The most distinctive feature of this site is a phenylalanine, carried on a strand and offering a broad aromatic face to whatever binds there. It belongs to the target, a reductase C-terminal domain-containing protein from Caballeronia arvi, and the binder is a nanobody. Everything below, structures and outcomes alike, is computed by a prediction model; none of it has been tested at the bench.

Target sequence: MAGIPRAGDAVFARTSPEDSGATVLHVRGDLLVGVETINRPRNFLLARTAINRGQRLDVDLFGQGAQPLNAALL
Starting nanobody: QVQLQESGGGLVQPGGSLRLSCAASGFTSIPLAMGWFRQAPGKEREFVAASIVVVGRPNYADSVKGRFTISTDNAKNTVYLQMNSLNSGDTAVYYCAASGGHYVNTGSESTYAYWGQGTQVTVSS

In silico complex, binder last:
């Protein structure tokens, strides 16, 4: 877990059943404020860096499911 | 043939407690999220709580934080909502919901594919 999510934050999750990988993002407005991952260390590092830099997430692009996380970071 | 069946609703006095259950059957794989929504008379259905099953982390609406607790019993395929410190604003039909794919926005009912029929919770003095 990286970041400090709060109640009321939007929570988005994607999973890959083939390798049990998962990425869970916490968003306040469009600001990325938290991340949890299973078997996705690159997504964890990308998201932690994005949280520290105050980056925003394109929630619609992430929700499409096919895009890598770095494509949805603004 | 996914089925969700809520139970545990009823009449309770203000300040009281109630535990809702949602029994799930027919899933071929564990859903990404399961959660609870509620609809009061004359209002739109609103998010209450959800659990991202694979990480076990709950997410709550602001209005229920600290009063409600979502939990799961995977051996029974059952999701619970423990509701404490109930007030009249909690009066609603409570619906269990489950995601159907590889993506969920826990607060958006459009990302949930499966729904129960609902159970009535009434808080009155």
């Amino acid at each position: 877990m990286a970041g400090i999510p709060r109640a009321g934050d939007a929570v988005f999750a994607r999973t890959s059943p083939e390798d049990s990988g998962a990425t869970v993002l916490h968003v306040r407005g469009d600001l990325l404020v938290g991340v949890e991952t299973i078997n996705r260390p690159r997504n964890f590092l990308l998201a932690r860096t994005a949280i520290n830099r105050g980056q925003r997430l394109d929630v619609d692009l992430f929700g499409q499911g096919a895009q890598p996380l770095n494509a949805a970071l603004l | 043939q996914v089925q969700l069946q809520e139970s545990g609703g009823g009449l309770v006095q203000p300040g009281g407690s109630l535990r809702l259950s949602c029994a799930a059957s027919g899933f071929t794989s564990i859903p990404l999220a399961m959660g609870w929504f509620r609809q009061a008379p004359g209002k739109e259905r609103e998010f209450v709580a959800a659990s991202i099953v694979v990480v076990g982390r709950p997410n709550y609406a602001d209005s229920v934080k600290g009063r409600f607790t979502i939990s799961t019993d995977n051996a029974k395929n059952t999701v619970y909502l423990q509701m404490n410190s109930l007030n009249s604003g909690d009066t609603a039909v409570y619906y269990c919901a489950a995601s159907g794919g590889h993506y969920v926005n826990t607060g958006s009912e459009s990302t949930y594919a499966y729904w129960g029929q609902g159970t009535q919770v009434t808080v009155s003095s």

Residues are numbered straight along each chain, not by an antibody scheme. The phenylalanine is the target's F12. In the starting model, Y103 of the binder's CDR3 covers it and also reaches the target's R14, F62 and G63. Around Y103, the backbones of H102, V104 and T106 hydrogen-bond to the target's T15, A13 and V11. CDR2 adds I52 against V11, A13 and V24, V54 and V55 against I38, and R57 in a salt bridge with E36. L32 in CDR1 rests on A13 and T15. This design is the first baseline.

The first variant combines V55M in CDR2 with H102S and V104I in CDR3. Together they are predicted to leave the nanobody a weaker binder. In the baseline, V55 sits against the target's V24 and I38, H102 touches P17, and H102 and V104 both make backbone hydrogen bonds. The model does not settle on a placement for the variant, so there are no new contacts to explain the result, and the three mutations cannot be separated. The baseline stands.

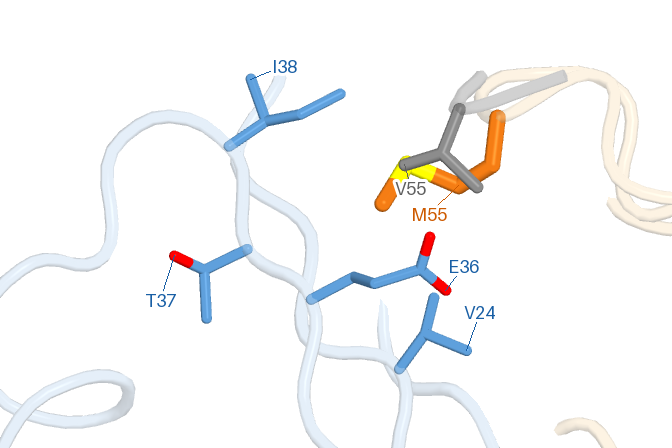
V55M in close-up, with the old side chain in gray, the new one in orange and the target's V24, E36, T37 and I38 in blue. Throughout, dashed lines are the polar contacts of just the one model drawn; the text follows the consensus of the predictions, so the two can differ.

Next comes I52P, in CDR2. Our model estimates that I52P diminishes binding. The isoleucine lies against three nonpolar target residues, V11, A13 and V24. No reliable pose emerges for the proline, so its contacts are unknown; a plausible reason is that proline is smaller and more rigid, and fills this greasy patch less well. The baseline is unchanged.

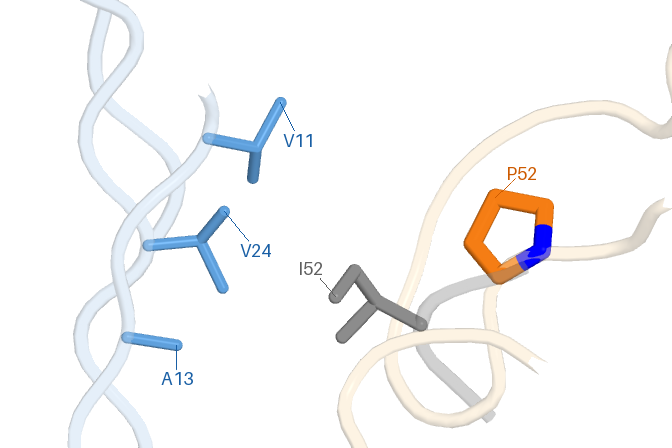
I52P in close-up, with the target's V11, A13 and V24.

The G107Q variant changes a CDR3 glycine that has no steady contact with the target. It is predicted to be no different from the running best in binding. The glutamine side chain does find partners, hydrogen-bonding to the backbone of the target's G8 and D9, but Y103 loses its contact with R14. Perhaps the gain and the loss offset each other. G107 stays in the baseline.

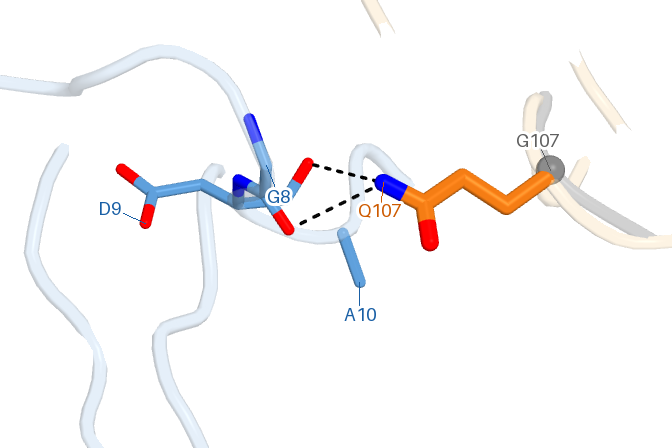
G107Q in close-up, with the target's G8, D9 and A10.

The following variant joins V54M in CDR2 with Y103F and N105R in CDR3. In this variant, the bond with the target is predicted to be stronger than in the running best. M54 leaves I38 for the target's S20 and A22. F103 keeps F12, F62 and G63 but gives up R14, while R105 stays on F12, as N105 did. Elsewhere, the binder's D62 gains a hydrogen bond to the backbone of G8. Losing the tyrosine's hydroxyl may suit a mostly nonpolar pocket, though the credit is shared among three mutations. All three carry forward into the new baseline.

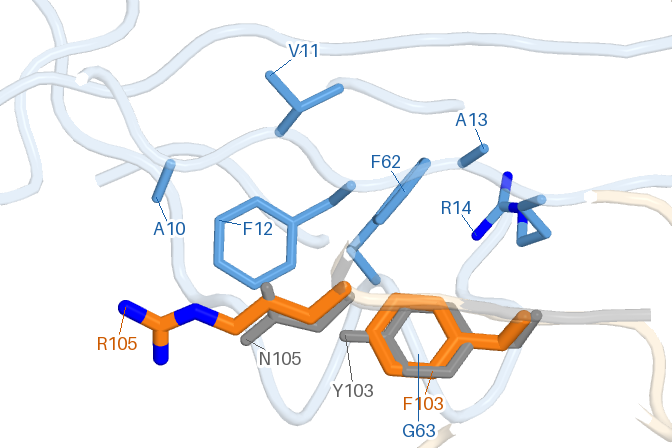
Y103F and N105R in close-up, with the target's A10, V11, F12, A13, R14, F62 and G63.

Now I52V and N59Y in CDR2 are combined with F103L in CDR3. Think of the trio as a predicted downgrade to binding. In the baseline, I52 covers the target's A13 and V24, N59 touches V11, and F103 holds F12, F62 and G63. The variant has no dependable pose, so the contacts cannot say what fails. Leucine does lack the aromatic ring that F103 offers F12 and F62, which may matter, but the other two mutations could be to blame. None is kept.

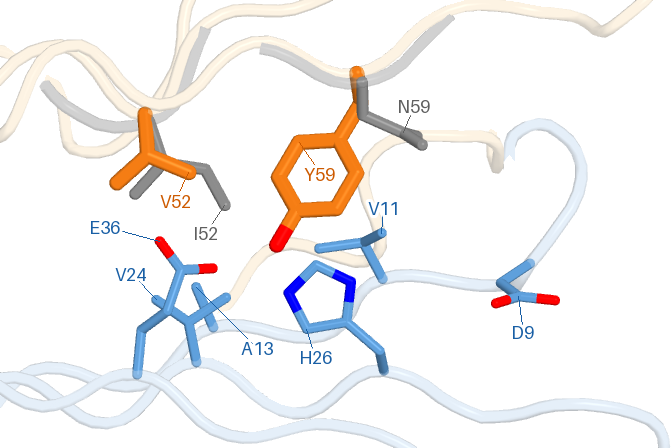
I52V and N59Y in close-up, the variant laid onto the earlier design's pose, with the target's D9, V11, A13, V24, H26 and E36.

T106V replaces a CDR3 threonine with a valine of similar size. It is predicted to leave the nanobody a far stronger binder. Both residues make the same backbone hydrogen bond to the target's V11 and pack against its side chain. What changes is polarity: a methyl group replaces a hydroxyl, probably a better match for V11. Several contacts shift elsewhere, with L32 gaining R14 and M54 gaining G21, while N59, D62 and K65 of the binder each lose one. V106 joins the baseline.

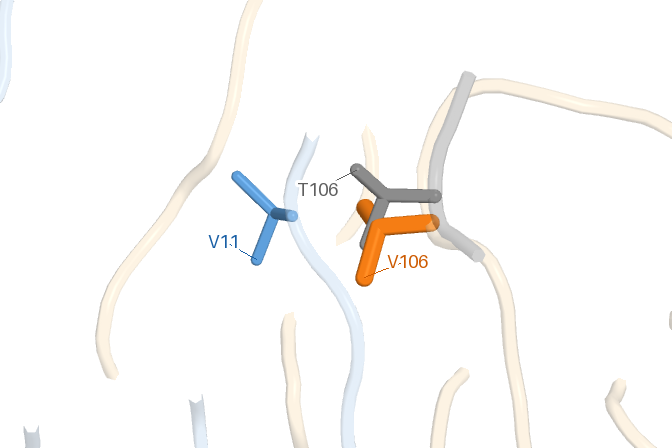
T106V in close-up, with the target's V11.

With H102R, a CDR3 histidine becomes a longer, charged arginine. Our model estimates that H102R does not change binding. The backbone hydrogen bond to the target's T15 remains, and the side chain moves its contact from T15 to P17. The arginine finds no acidic partner here, which may be why its charge brings no benefit. H102 stays in the baseline.

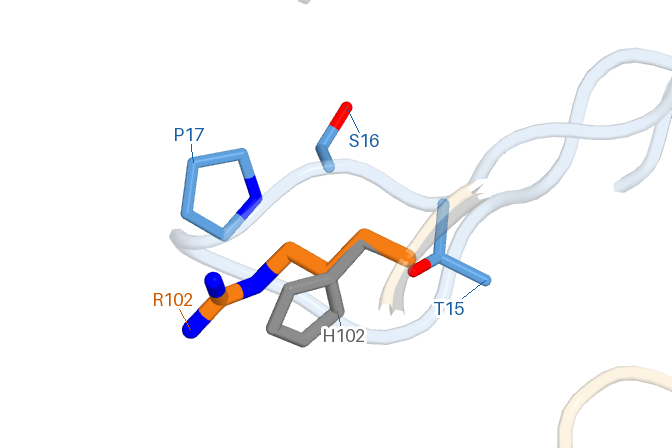
H102R in close-up, with the target's T15, S16 and P17.

G107Q returns, this time on a baseline that already carries M54, F103, R105 and V106. The G107Q variant is predicted to be a stronger binder than the running best. The side chain now hydrogen-bonds to the backbone of the target's D9 and V11 and packs on A10 and V11, a fuller set of contacts than on the starting design. R105 also gains a salt bridge with the target's D60. The surroundings seem to decide what this glutamine is worth. Q107 is carried forward.

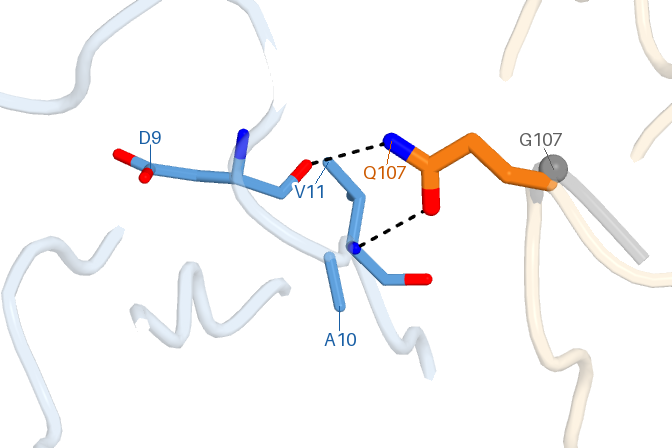
G107Q in close-up, with the target's D9, A10 and V11.

F103G strips the side chain from the CDR3 residue that faces F12. In this variant, the bond with the target is predicted to be far weaker than in the running best. F103 packs on the target's F12, F62 and G63; G103 makes only passing contact with A13, R14, G63 and G65. With no side chain, glycine presumably leaves the two target phenylalanines uncovered. F103 remains.

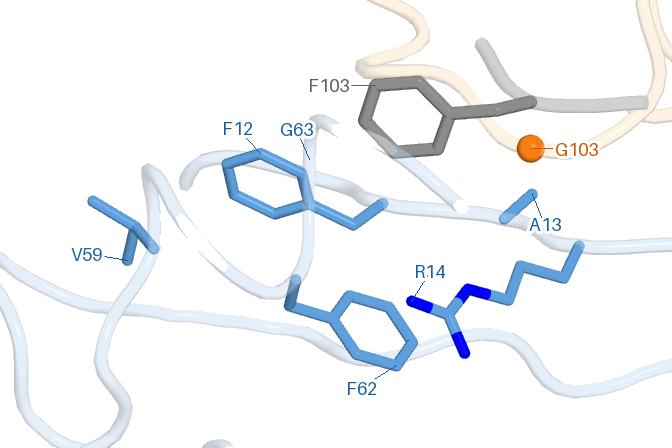
F103G in close-up, with the target's F12, A13, R14, V59, F62 and G63.

L32Y in CDR1 is paired with V104M in CDR3. Think of this pair as a large predicted downgrade to binding. L32 packs on the target's A13, R14 and T15, whereas Y32 only grazes T15 and P17. M104 keeps its backbone hydrogen bond and its packing on A13, and adds T15. R57 loses its salt bridge with E36, and I52 loses A13. Tyrosine may simply be too bulky for the place L32 fills, although the pair cannot be split. The baseline keeps both original residues.

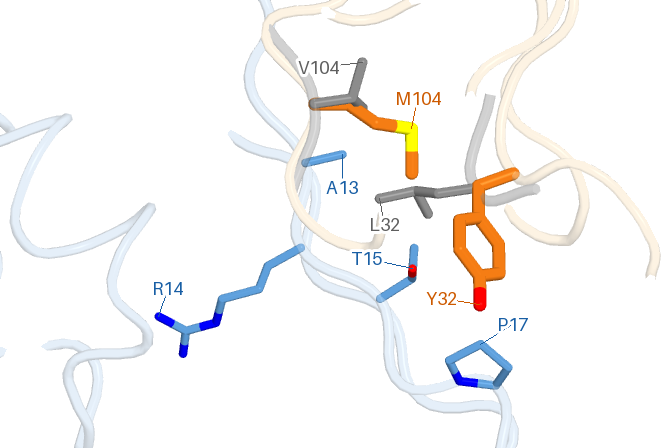
L32Y and V104M in close-up, with the target's A13, R14, T15 and P17.

F103M puts a flexible, nonpolar chain where the aromatic ring was. The change is predicted to leave the nanobody a far weaker binder. The phenylalanine's contacts are with the target's F12, F62 and G63; the methionine has no trustworthy pose, so its own are unknown. Since methionine is also nonpolar and fairly large, the missing ring is the likeliest loss. F103 stays.

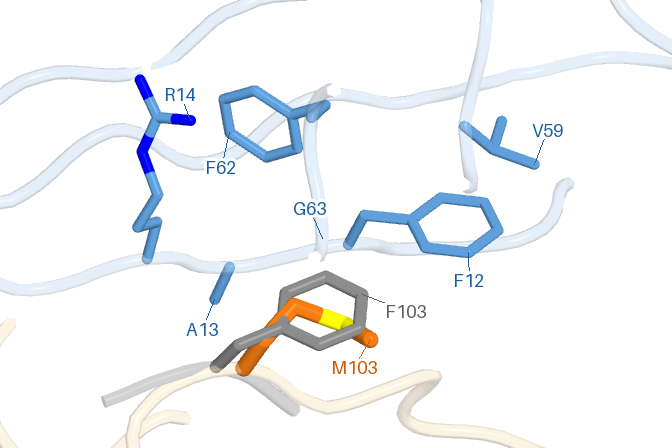
F103M in close-up, with the target's F12, A13, R14, V59, F62 and G63.

R105F, also in CDR3, trades a positive charge for an aromatic ring. Our model estimates that R105F diminishes binding. R105 packs on the target's F12 and forms a salt bridge with D60. F105 still packs on F12 and adds A10, but it has no charge to offer D60, which probably accounts for the drop. R105 is retained.

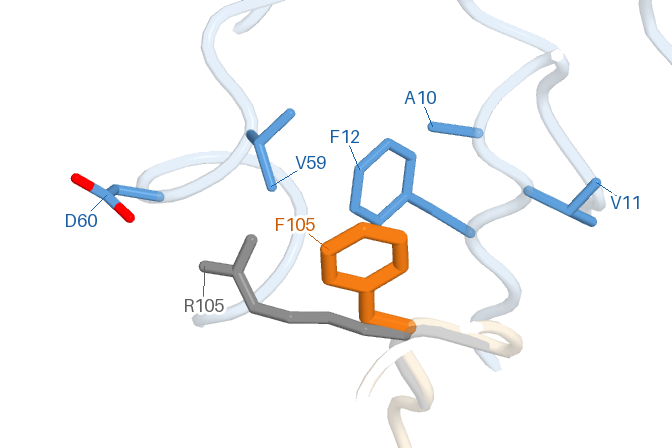
R105F in close-up, with the target's A10, V11, F12, V59 and D60.

The next variant brings together L32M in CDR1 and R105W and V106L in CDR3. It is predicted to be a weaker binder than the running best. M32 touches the same target residues as L32: A13, R14 and T15. L106 likewise keeps both the backbone hydrogen bond and the packing on V11. W105 holds F12 but loses the salt bridge with D60, the clearest change and a likely contributor. The three are not tested apart, and none is adopted.

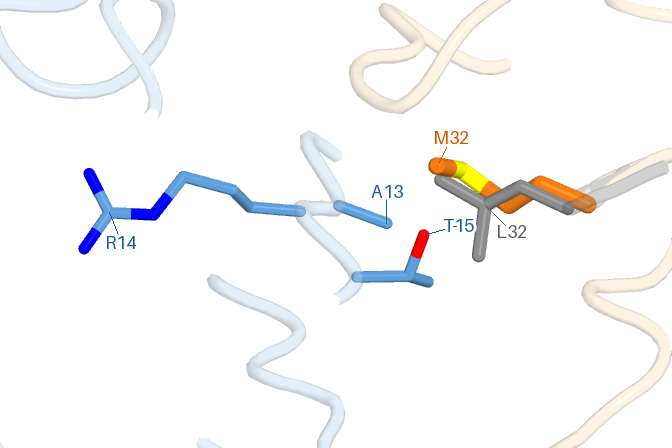
L32M in close-up, with the target's A13, R14 and T15.

R57G removes a charged CDR2 side chain. In this variant, the bond with the target is predicted to be as strong as in the running best. R57 packs on the target's M1 and E36 and forms a salt bridge with E36; G57 scarcely meets E36. V55 gains I38, but I52, M54 and D62 of the binder each lose a contact. The salt bridge may add little overall, though these contacts don't show what makes up for it. R57 stays.

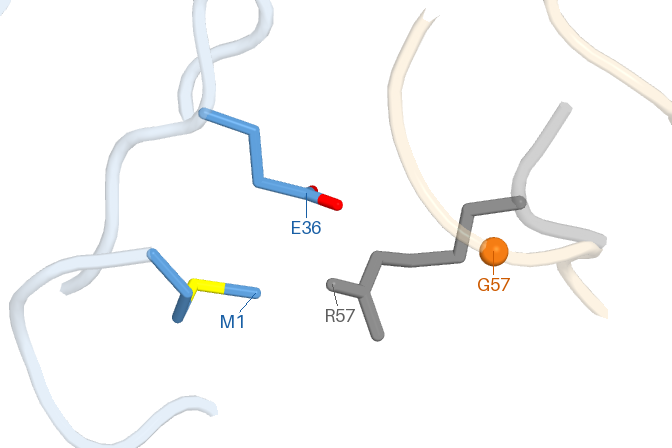
R57G in close-up, with the target's M1 and E36.

L32V in CDR1 is now combined with H102R in CDR3. Think of the pair as a predicted upgrade to binding. V32 keeps the target's A13 and T15 but gives up R14. R102 retains the backbone hydrogen bond to T15 and now forms a salt bridge with E18, an acidic partner it lacked when tried alone. That pairing of opposite charges may help, but the smaller V32 could share the credit. Both mutations enter the baseline.

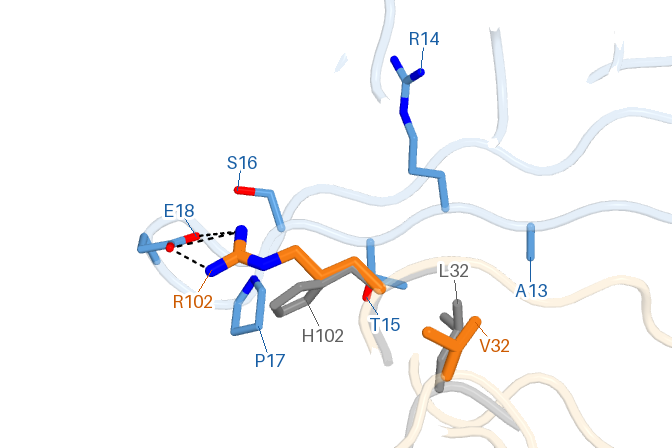
L32V and H102R in close-up, with the target's A13, R14, T15, S16, P17 and E18.

V32L and F103Y, which restore two starting residues, are tried with Q107N. Together they are predicted to leave the nanobody a far weaker binder. L32 and Y103 each regain contact with the target's R14. N107 still hydrogen-bonds to the backbone of D9 and V11 but no longer packs on V11, and R102 loses its salt bridge with E18. Asparagine's shorter side chain may explain the lost packing; the size of the drop cannot be assigned to any one mutation. The baseline holds.

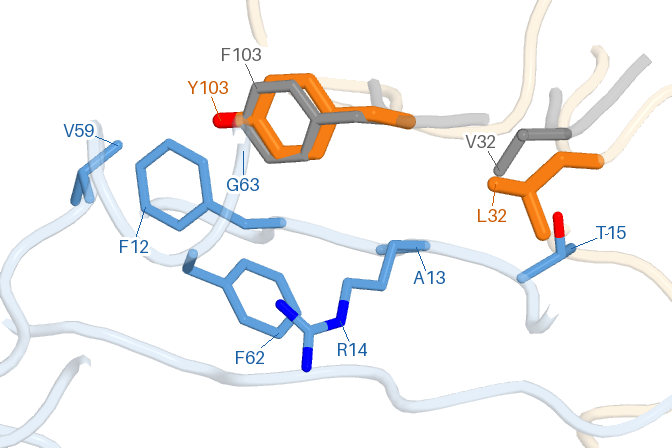
V32L and F103Y in close-up, with the target's F12, A13, R14, T15, V59, F62 and G63.

The overall best is therefore the baseline set by L32V and H102R, which also carries V54M, Y103F, N105R, T106V and G107Q. It is predicted to bind far more strongly than the starting design.

Final nanobody: QVQLQESGGGLVQPGGSLRLSCAASGFTSIPVAMGWFRQAPGKEREFVAASIVMVGRPNYADSVKGRFTISTDNAKNTVYLQMNSLNSGDTAVYYCAASGGRFVRVQSESTYAYWGQGTQVTVSS

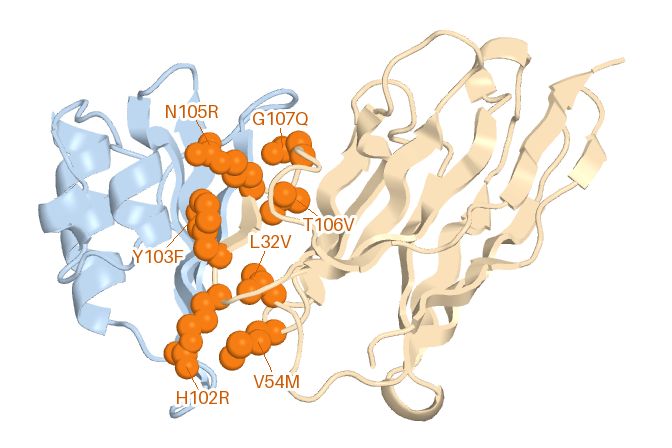
The whole final complex, with the target in pale blue, the binder in pale orange and the side chains that differ from the start as orange spheres.

What this target wants, as far as the predictions go, is a CDR3 that lies along V11, A13 and T15 through backbone hydrogen bonds and puts the right side chain at each step. Position 103 needs an aromatic ring over F12 and F62. Glycine and methionine each fail badly there on their own, and phenylalanine looks preferable to tyrosine, though those two were only ever exchanged alongside other mutations. Position 106 favors a small, nonpolar valine against V11. Position 105 favors arginine, which can cover F12 and pair with D60; phenylalanine alone does worse.

Position 107 rewards a glutamine that reaches the backbone of D9 and V11, but only once its surroundings suit it. An arginine at 102 is neutral alone and appears in a better design when it meets E18 and has V32 beside it. Position 32 seems to prefer a compact nonpolar residue, and 52 an isoleucine rather than a proline. M54 comes with an improvement but is never isolated, and V104 is best left alone on present evidence, since both replacements came in weaker combinations. R57 looks dispensable despite its salt bridge with E36. The predictions favor avoiding the loss of the ring at 103 or the charge at 105, and they caution against judging a mutation by its contact count or by a single background.